Substitutions in a minibinder against Marinomonas YtfP

The target was the gamma-glutamylcyclotransferase family protein YtfP from Marinomonas.

Target sequence: MSSNIVAVYDSLRFGFSDHEMIVDSQPIGKGWLTGFRMFNLGQYPGVVKTYEENQRVRVEWYKVSDSTLEALDRMKEYDPNSPDDSLFVRVRVYSPYGKGSMYIYNQSLQQSMPVEGGDWERTLARTTRREIPVV

Starting binder sequence: GYLEKIKKFLEGIQSNLETMSMLLDKIIAGEASIEEYEEFLENKAQVQNRSLTVSDLMEMNIKEMKQ

This is the structural model for those sequences.
Amino acid sequence: MSSNIVAVYDSLRFGFSDHEMIVDSQPIGKGWLTGFRMFNLGQYPGVVKTYEENQRVRVEWYKVSDSTLEALDRMKEYDPNSPDDSLFVRVRVYSPYGKGSMYIYNQSLQQSMPVEGGDWERTLARTTRREIPVV
Amino acid sequence: GYLEKIKKFLEGIQSNLETMSMLLDKIIAGEASIEEYEEFLENKAQVQNRSLTVSDLMEMNIKEMKQ
């Protein structure tokens, strides 16, 4: 029986609308990942790799099964056989609990605004209250 | 450029290692709380993540030098 460590920063977080997809998965912690920057894409955030050391994103860590990871890949429209065409791509990150993964946004940011502080929970409370269901 | 960014990430790694050394002294002495042990593990993960970024930046710098 395999398990995968995944960082989640969006509607998959505890108390958000898509958390149901990982509700049976084991939460293992919360933290920050440096070298990533969060942007507000309207309905949901996107996280991208940045090479500015002072940028970070707030994440929750979960251990998920292989089948849950496959469902997350589908939700994020990640195709490992065609990553350049994917909406999000799953990249390697390190957690305090071992090697993990996170989905980063793989499309043009266009005119999207950065999320200052890199924590979607704060932005949801102020920016998108009508568009994202309260949990 | 890339070299200035590499230096910033290396400084971050240095800070992580200094914190880990101080926390390890407390762990060895049996004086560390569970939160301090978790902080040690968090710093270890930050070293690993920053190292990935440094590797990316070094590769980008090498490609730029070959142009």
């Amino acid at each position: 029986m395999s398990s995968n460590i995944v960082a989640v920063y969006d509607s998959l977080r505890f108390g958000f609308s898509d958390h149901e997809m990982i509700v049976d998965s084991q939460p293992i912690g919360k933290g920050w990942l440096t070298g990533f920057r969060m942007f507000n894409l309207g309905q949901y955030p996107g996280v991208v790799k940045t090479y500015e050391e002072n940028q970070r994103v707030r994440v929750e860590w979960y251990k998920v099964s292989d089948s849950t990871l496959e469902a997350l890949d589908r939700m994020k429209e990640y195709d490992p056989n065609s990553p350049d065409d994917s909406l999000f791509v799953r990249v390697r990150v390190y957690s305090p609990y071992g090697k993990g993964s996170m989905y980063i946004y793989n499309q043009s940011l266009q005119q999207s605004m950065p999320v200052e502080g890199g924590d979607w929970e704060r932005t949801l409370a102020r920016t998108t209250r009508r568009e994202i269901p309260v949990v | 450029g890339y070299l200035e960014k590499i230096k910033k990430f290396l400084e971050g790694i240095q800070s992580n290692l200094e914190t880990m050394s101080m926390l390890l002294d407390k762990i060895i002495a049996g004086e560390a709380s569970i939160e301090e042990y978790e902080e040690f593990l968090e710093n270890k993960a930050q070293v690993q993540n920053r190292s990935l970024t440094v590797s990316d930046l070094m590769e980008m710098n090498i490609k730029e030098m070959k142009q």

All structures and outcomes here were computed by structure prediction, and none was measured in an assay.

1. Gly12Ser, in the binder's first helix, made no real difference to predicted complex formation. Gly12 had only grazed target Glu53, whereas serine lay against it and formed a hydrogen bond. Elsewhere, target Lys49 exchanged its contacts with binder Thr53 for a salt bridge to binder Asp56. The starting sequence remained the template, the best design so far on which each step was built.

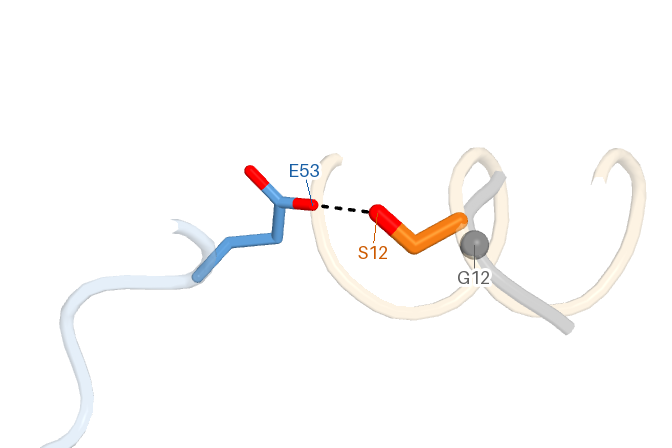
Gly12Ser beside target Glu53, with the old side chain in gray, the new one in orange and target residues in blue. In every panel, a dashed line is a polar contact in that particular model; the text counts only contacts that most of the models share.

2. Leu41Ile, in the second helix, sent predicted binding sharply downward and was discarded. Leu41 had rested on Pro96 in a target loop, but the variant could not be placed reliably on the target. Isoleucine is just as hydrophobic, so I suspect its branching next to the backbone suited either the helix or the proline contact poorly.

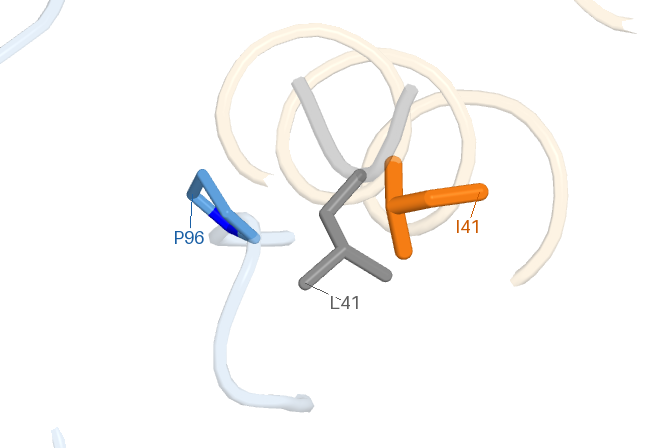
Leu41Ile near target Pro96, with the variant overlaid on the template's pose.

3. My read on Lys5Asp with Leu52Val was a large loss in predicted affinity. Binder Lys5, in the first helix, had lain along target Tyr51 and formed a salt bridge with Glu52, while Leu52, in the second, touched target Tyr94. Aspartate might repel the glutamate and valine might fall short of the ring, but no dependable complex emerged to tell these apart. Neither was kept.

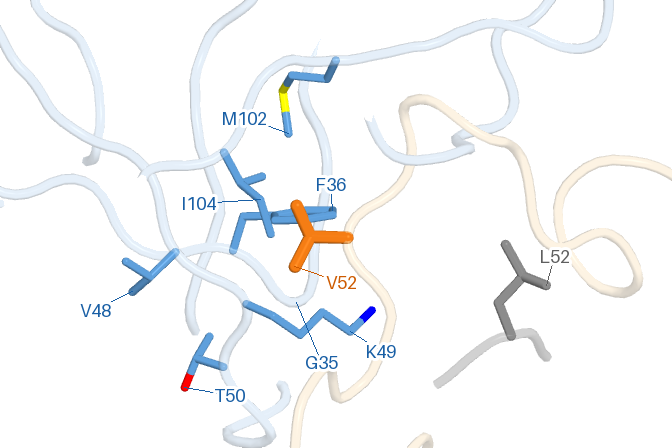
Leu52Val overlaid on the template's pose, with target residues including Phe36, Lys49, Met102 and Ile104.

4. Per the model, binding after Lys5Asn with Met60Phe fell far below the template's, and both were dropped. Binder Lys5 and Met60 had each touched target Tyr51, and the variant's position was uncertain. Asparagine gives up the charge that paired with target Glu52, and phenylalanine replaces a flexible chain with a rigid ring; either could have been responsible.

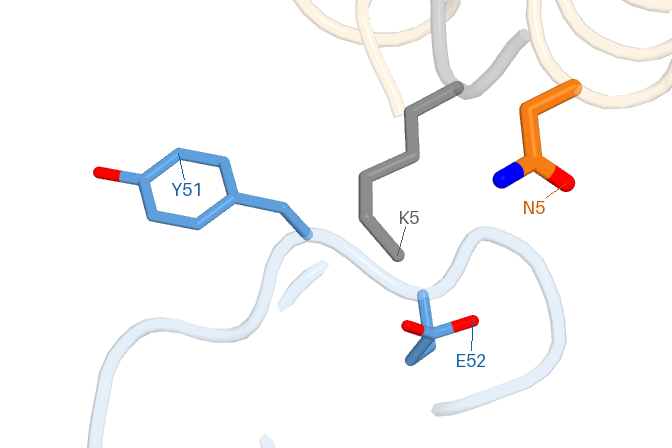
Lys5Asn near target Tyr51 and Glu52, overlaid on the template's pose.

5. Leu52Tyr impaired predicted complex formation and was not retained. The new ring met Tyr94 on the target strand, as leucine had, so the contacts did not explain the loss. Pairing aromatic rings evidently brought no automatic advantage.

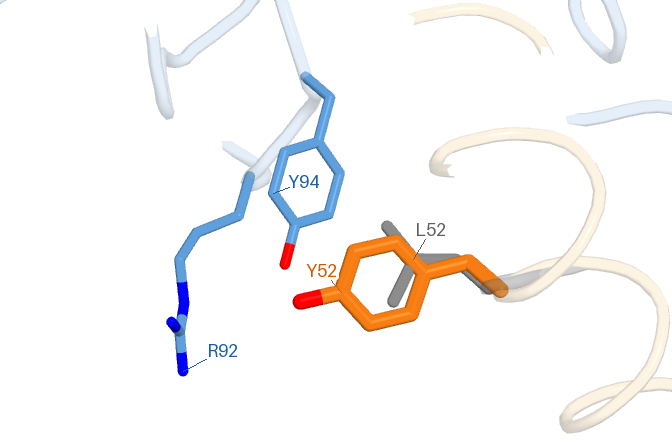
Leu52Tyr with target Arg92 and Tyr94.

6. For Leu57Met, the direction of predicted binding was steeply downward, leaving the template unchanged. Leu57, in the second helix, had sat against target Tyr51, and with methionine the model found no convincing arrangement. The compact, branched shape of leucine may have mattered more than hydrophobicity alone.

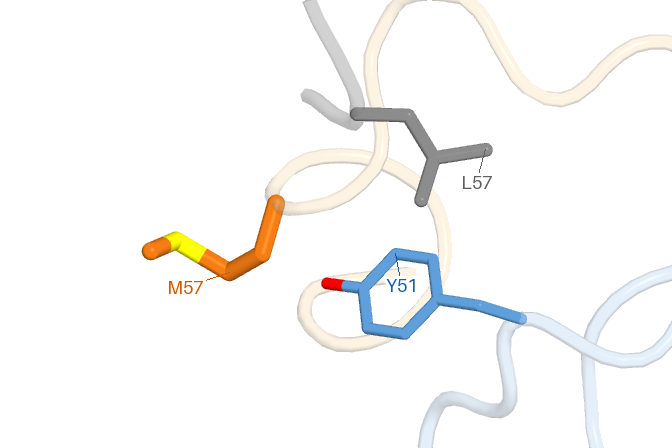
Leu57Met near target Tyr51, overlaid on the template's pose.

7. I read Arg50His with Leu57Arg as a probable loss in modelled affinity, and neither went forward. In the second helix, His50 traded arginine's salt bridge with target Glu53 for a hydrogen bond to Thr34. Arg57 kept the target Tyr51 contact and bonded to the backbone of Thr50. Binder Tyr2 and Phe9 reached target Tyr51 and Gly35, respectively, and target Lys49 again switched from binder Thr53 to Asp56. The added contacts did not compensate, though I could not assign the cost to either substitution.

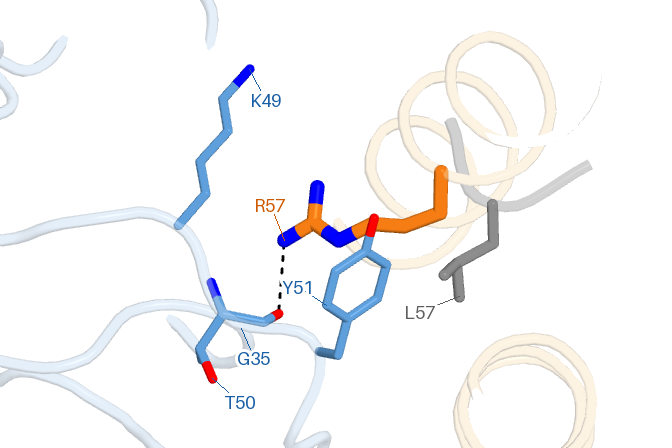
Leu57Arg with target Gly35, Lys49, Thr50 and Tyr51.

8. After Arg50Lys with Leu52Phe, the model put binding well below the template's, and the pair was rejected. No trustworthy complex showed what became of the contacts with target Glu53 and Tyr94. Lysine keeps the charge but has less reach than arginine, and a ring at binder position 52 had already fared poorly, so both were plausible contributors.

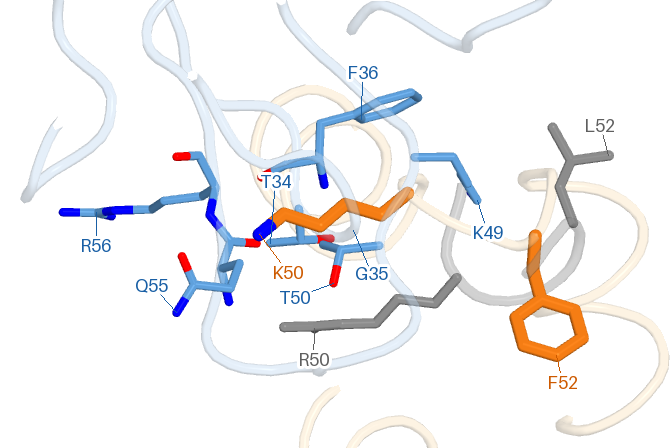
Arg50Lys and Leu52Phe overlaid on the template's pose, with target residues including Thr34, Phe36 and Lys49.

9. Ala45Gly with Leu57Phe severely compromised predicted complex formation and was set aside. Ala45, in the second helix, had nestled against target Ser95 and Pro96, and Leu57 against Tyr51; the variant's placement was unresolved. Glycine removes the contacting methyl and tends to loosen helices, while phenylalanine may have crowded the tyrosine. Their effects could not be separated.

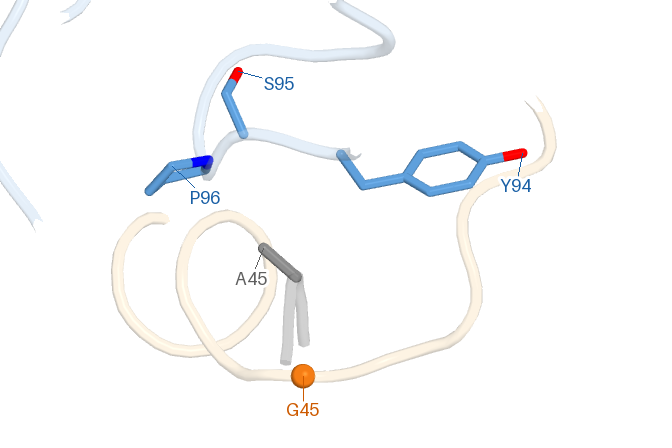
Ala45Gly near target Tyr94, Ser95 and Pro96, overlaid on the template's pose.

10. Ala45Tyr also drove predicted binding far downward and was discarded. The model could not settle on a complex. Where a methyl had sufficed to touch target Ser95 and Pro96, the helix probably ran too close to accommodate a ring.

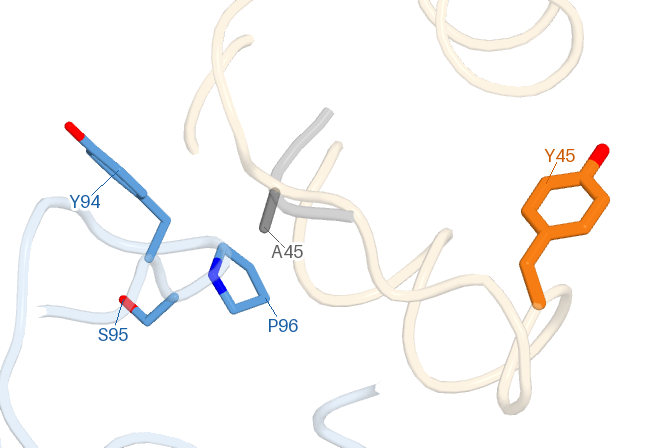
Ala45Tyr near target Tyr94, Ser95 and Pro96, overlaid on the template's pose.

11. My read on Phe9Pro, in the first helix, was probably no real difference in predicted affinity, so the template stood. Phenylalanine had covered target Tyr51, Glu52 and Glu53, whereas proline only brushed Glu53. Binder Lys5 lost Tyr51 and its salt bridge, and Met60 lost Tyr51 too. This tolerance for a helix-breaking residue suggested that the first helix contributed little, and cautioned against blaming the Lys5 substitutions for steps 3 and 4.

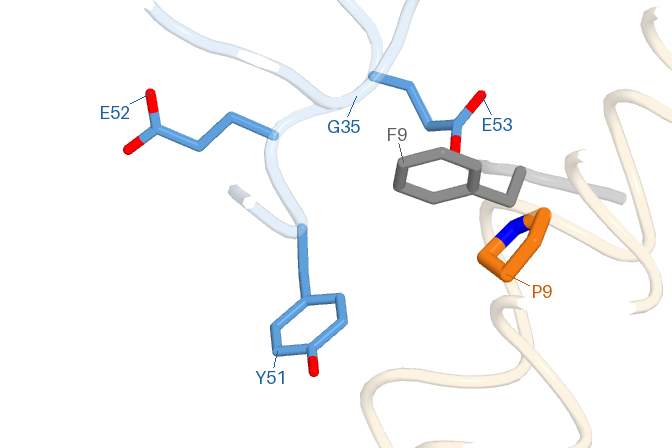
Phe9Pro with target Gly35, Tyr51, Glu52 and Glu53.

12. Per the model, Gln48Met with Arg50Glu moved binding downward, and neither was adopted. Met48, in the second helix, preserved glutamine's contact with target Tyr94, and binder Asp56 gained one with Tyr51. Glu50 lost the salt bridge to target Glu53 and scarcely reached Thr34. That lost pairing seemed the likelier cause, although the substitutions were not tested apart.

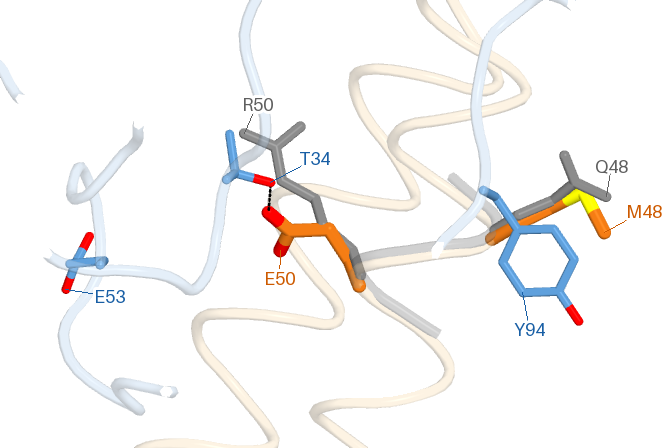
Arg50Glu and Gln48Met with target Thr34, Glu53 and Tyr94.

13. Arg50Asp had no appreciable consequence for predicted complex formation, so the template kept arginine. Aspartate gave up the salt bridge to target Glu53 but formed a hydrogen bond to Thr34. Binder Lys8 now touched target Glu53, and Asp56 lay against and bonded to target Tyr51, which Lys5 left. These gains may have offset the loss; positive charge at position 50 was evidently not essential.

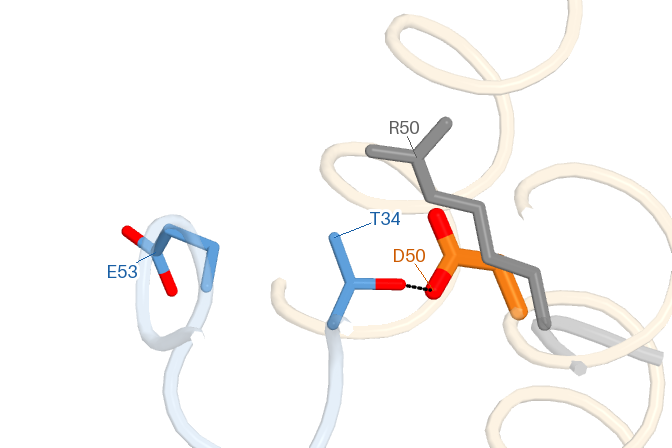
Arg50Asp with target Thr34 and Glu53.

14. With Arg50Ala, predicted binding went downward, and the substitution was dropped. Alanine made no persistent target contact, while binder Lys5 lost target Tyr51 and Phe9 lost target Glu52. Unlike aspartate, a methyl group offered nothing polar to replace the salt bridge, which probably accounted for the difference.

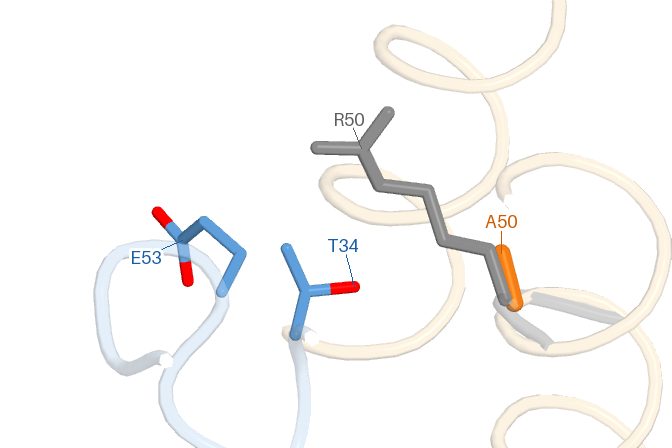
Arg50Ala with target Thr34 and Glu53.

15. I read Thr53Ile, in the second helix, as a probable gain in predicted affinity, and it became the template. Threonine had touched target Tyr51 and Lys49, hydrogen bonding to the latter. Isoleucine kept only Tyr51, while binder Asp56 formed a salt bridge with Lys49 and both leaned on and bonded to Tyr51. The Lys49 switch had occurred before without benefit, so the more hydrophobic surface beside the tyrosine likely mattered as well.

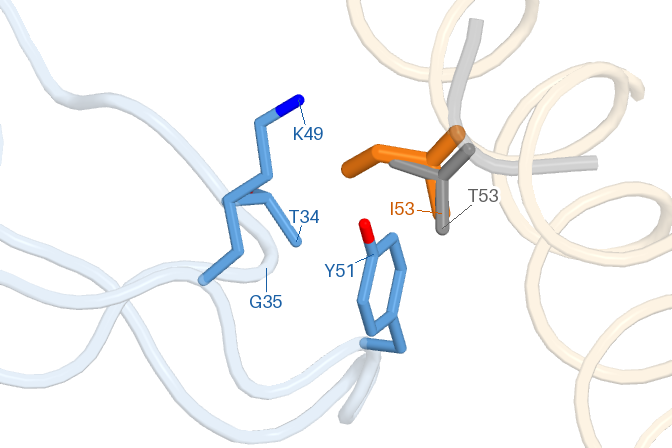
Thr53Ile with target Thr34, Gly35, Lys49 and Tyr51.

16. Relative to this template, Gln48Leu moved modelled binding neither up nor down and was not taken up. Leucine lay against target Tyr94 as glutamine had, suggesting that the ring needed some side-chain surface here but not the amide.

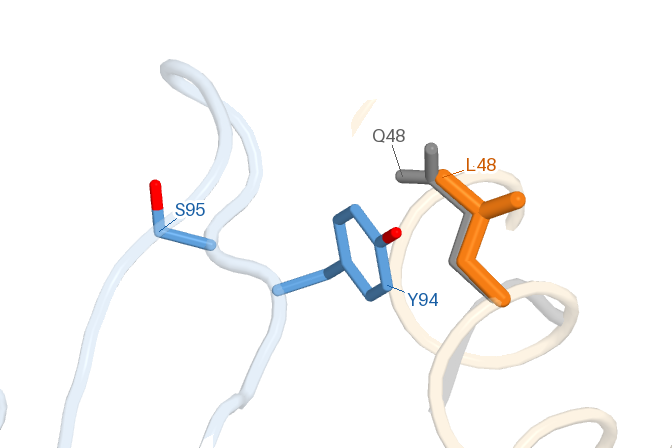
Gln48Leu with target Tyr94 and Ser95.

17. Gly12Ser with Glu42Arg left predicted complex formation about the same, and the template stayed. Ser12 again formed a hydrogen bond to target Glu53 without evident benefit. Arg42, in the second helix, touched target Pro96 just as glutamate had, consistent with an uncharged proline being indifferent to its neighbour's charge.

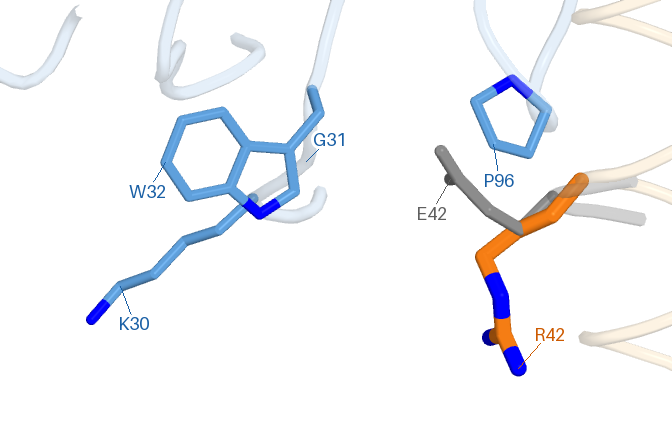
Glu42Arg with target Lys30, Gly31, Trp32 and Pro96.

18. For Gln48Leu with Ile53Met, the direction of predicted binding was upward, and both entered the template. Leu48 maintained the target Tyr94 contact. Met53 kept target Tyr51 and extended to Gly35, Phe36 and Lys49, although binder Phe9 lost target Glu52. Because Gln48Leu alone had been neutral, methionine was the likely source of the gain, its long, flexible chain filling space that isoleucine could not reach.

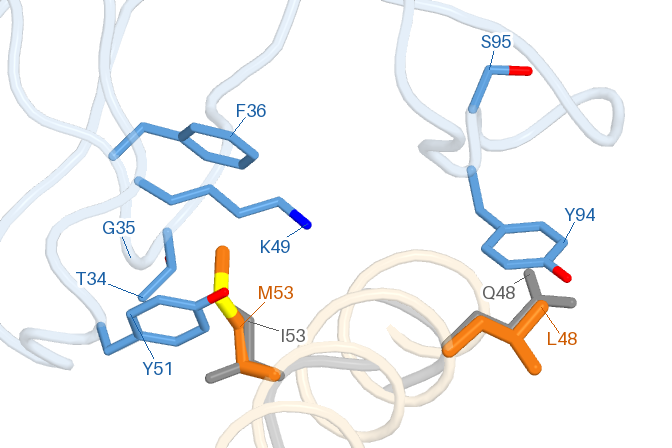
Ile53Met and Gln48Leu with target residues including Gly35, Phe36, Lys49, Tyr51 and Tyr94.

19. My read on Arg50Leu was a probable loss in predicted affinity, so arginine stayed. Leucine forfeited the salt bridge to target Glu53 and only skimmed Thr34. Binder Glu42 gained target Pro96 and Gln46 bonded to target Thr34, but binder Lys5, Phe9 and Met53 lost target Tyr51, Gly35 and Phe36, respectively. As with alanine, a nonpolar side chain appeared ill suited to this polar patch.

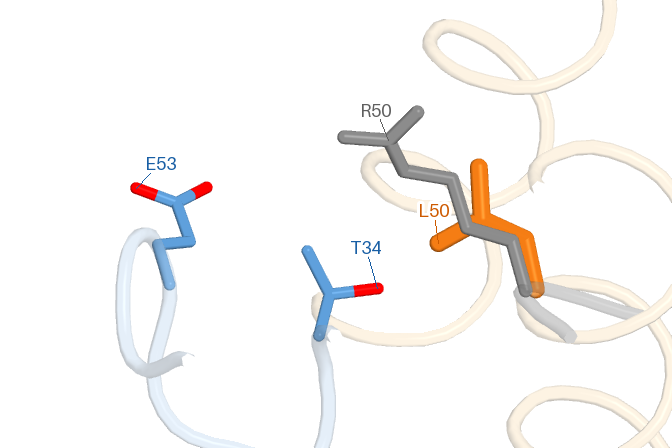
Arg50Leu with target Thr34 and Glu53.

The best design came from step 18 and differed from the start by Gln48Leu and Thr53Met. It was predicted to bind far better than the starting design, with a confidently modelled interface.

Final binder sequence: GYLEKIKKFLEGIQSNLETMSMLLDKIIAGEASIEEYEEFLENKAQVLNRSLMVSDLMEMNIKEMKQ

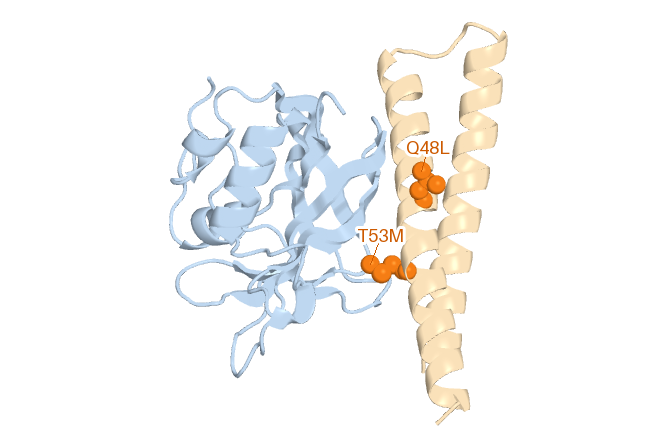
The final complex, with the target in pale blue, the binder in pale orange and the side chains that differ from the start as orange spheres.

The predictions favored a second helix fitted closely to the target around Tyr51 and from Tyr94 to Pro96. Binder position 53 offered the clearest gain and favored a long hydrophobic side chain, with methionine reaching target Gly35, Phe36, Lys49 and Tyr51. Beside it, binder Asp56 supplied the polar partner for Lys49 and Tyr51, while Leu57 and Met60 lay against the tyrosine. At the other patch, the predictions favored leucine at binder positions 41 and 52 and a small alanine at 45. Position 48 accepted glutamine or leucine, and binder Asn49 bonded to the target Tyr94 backbone, though it was never varied. Position 50 favored a suitable polar partner: arginine for target Glu53 or, on the starting template, aspartate for Thr34. The first helix appeared more forgiving at positions 9 and 12.

The predictions argued against rings at binder positions 45 and 52, nonpolar residues at 50, and even the conservative exchanges Leu41Ile and Leu57Met. An extra hydrogen bond did not by itself ensure better predicted binding.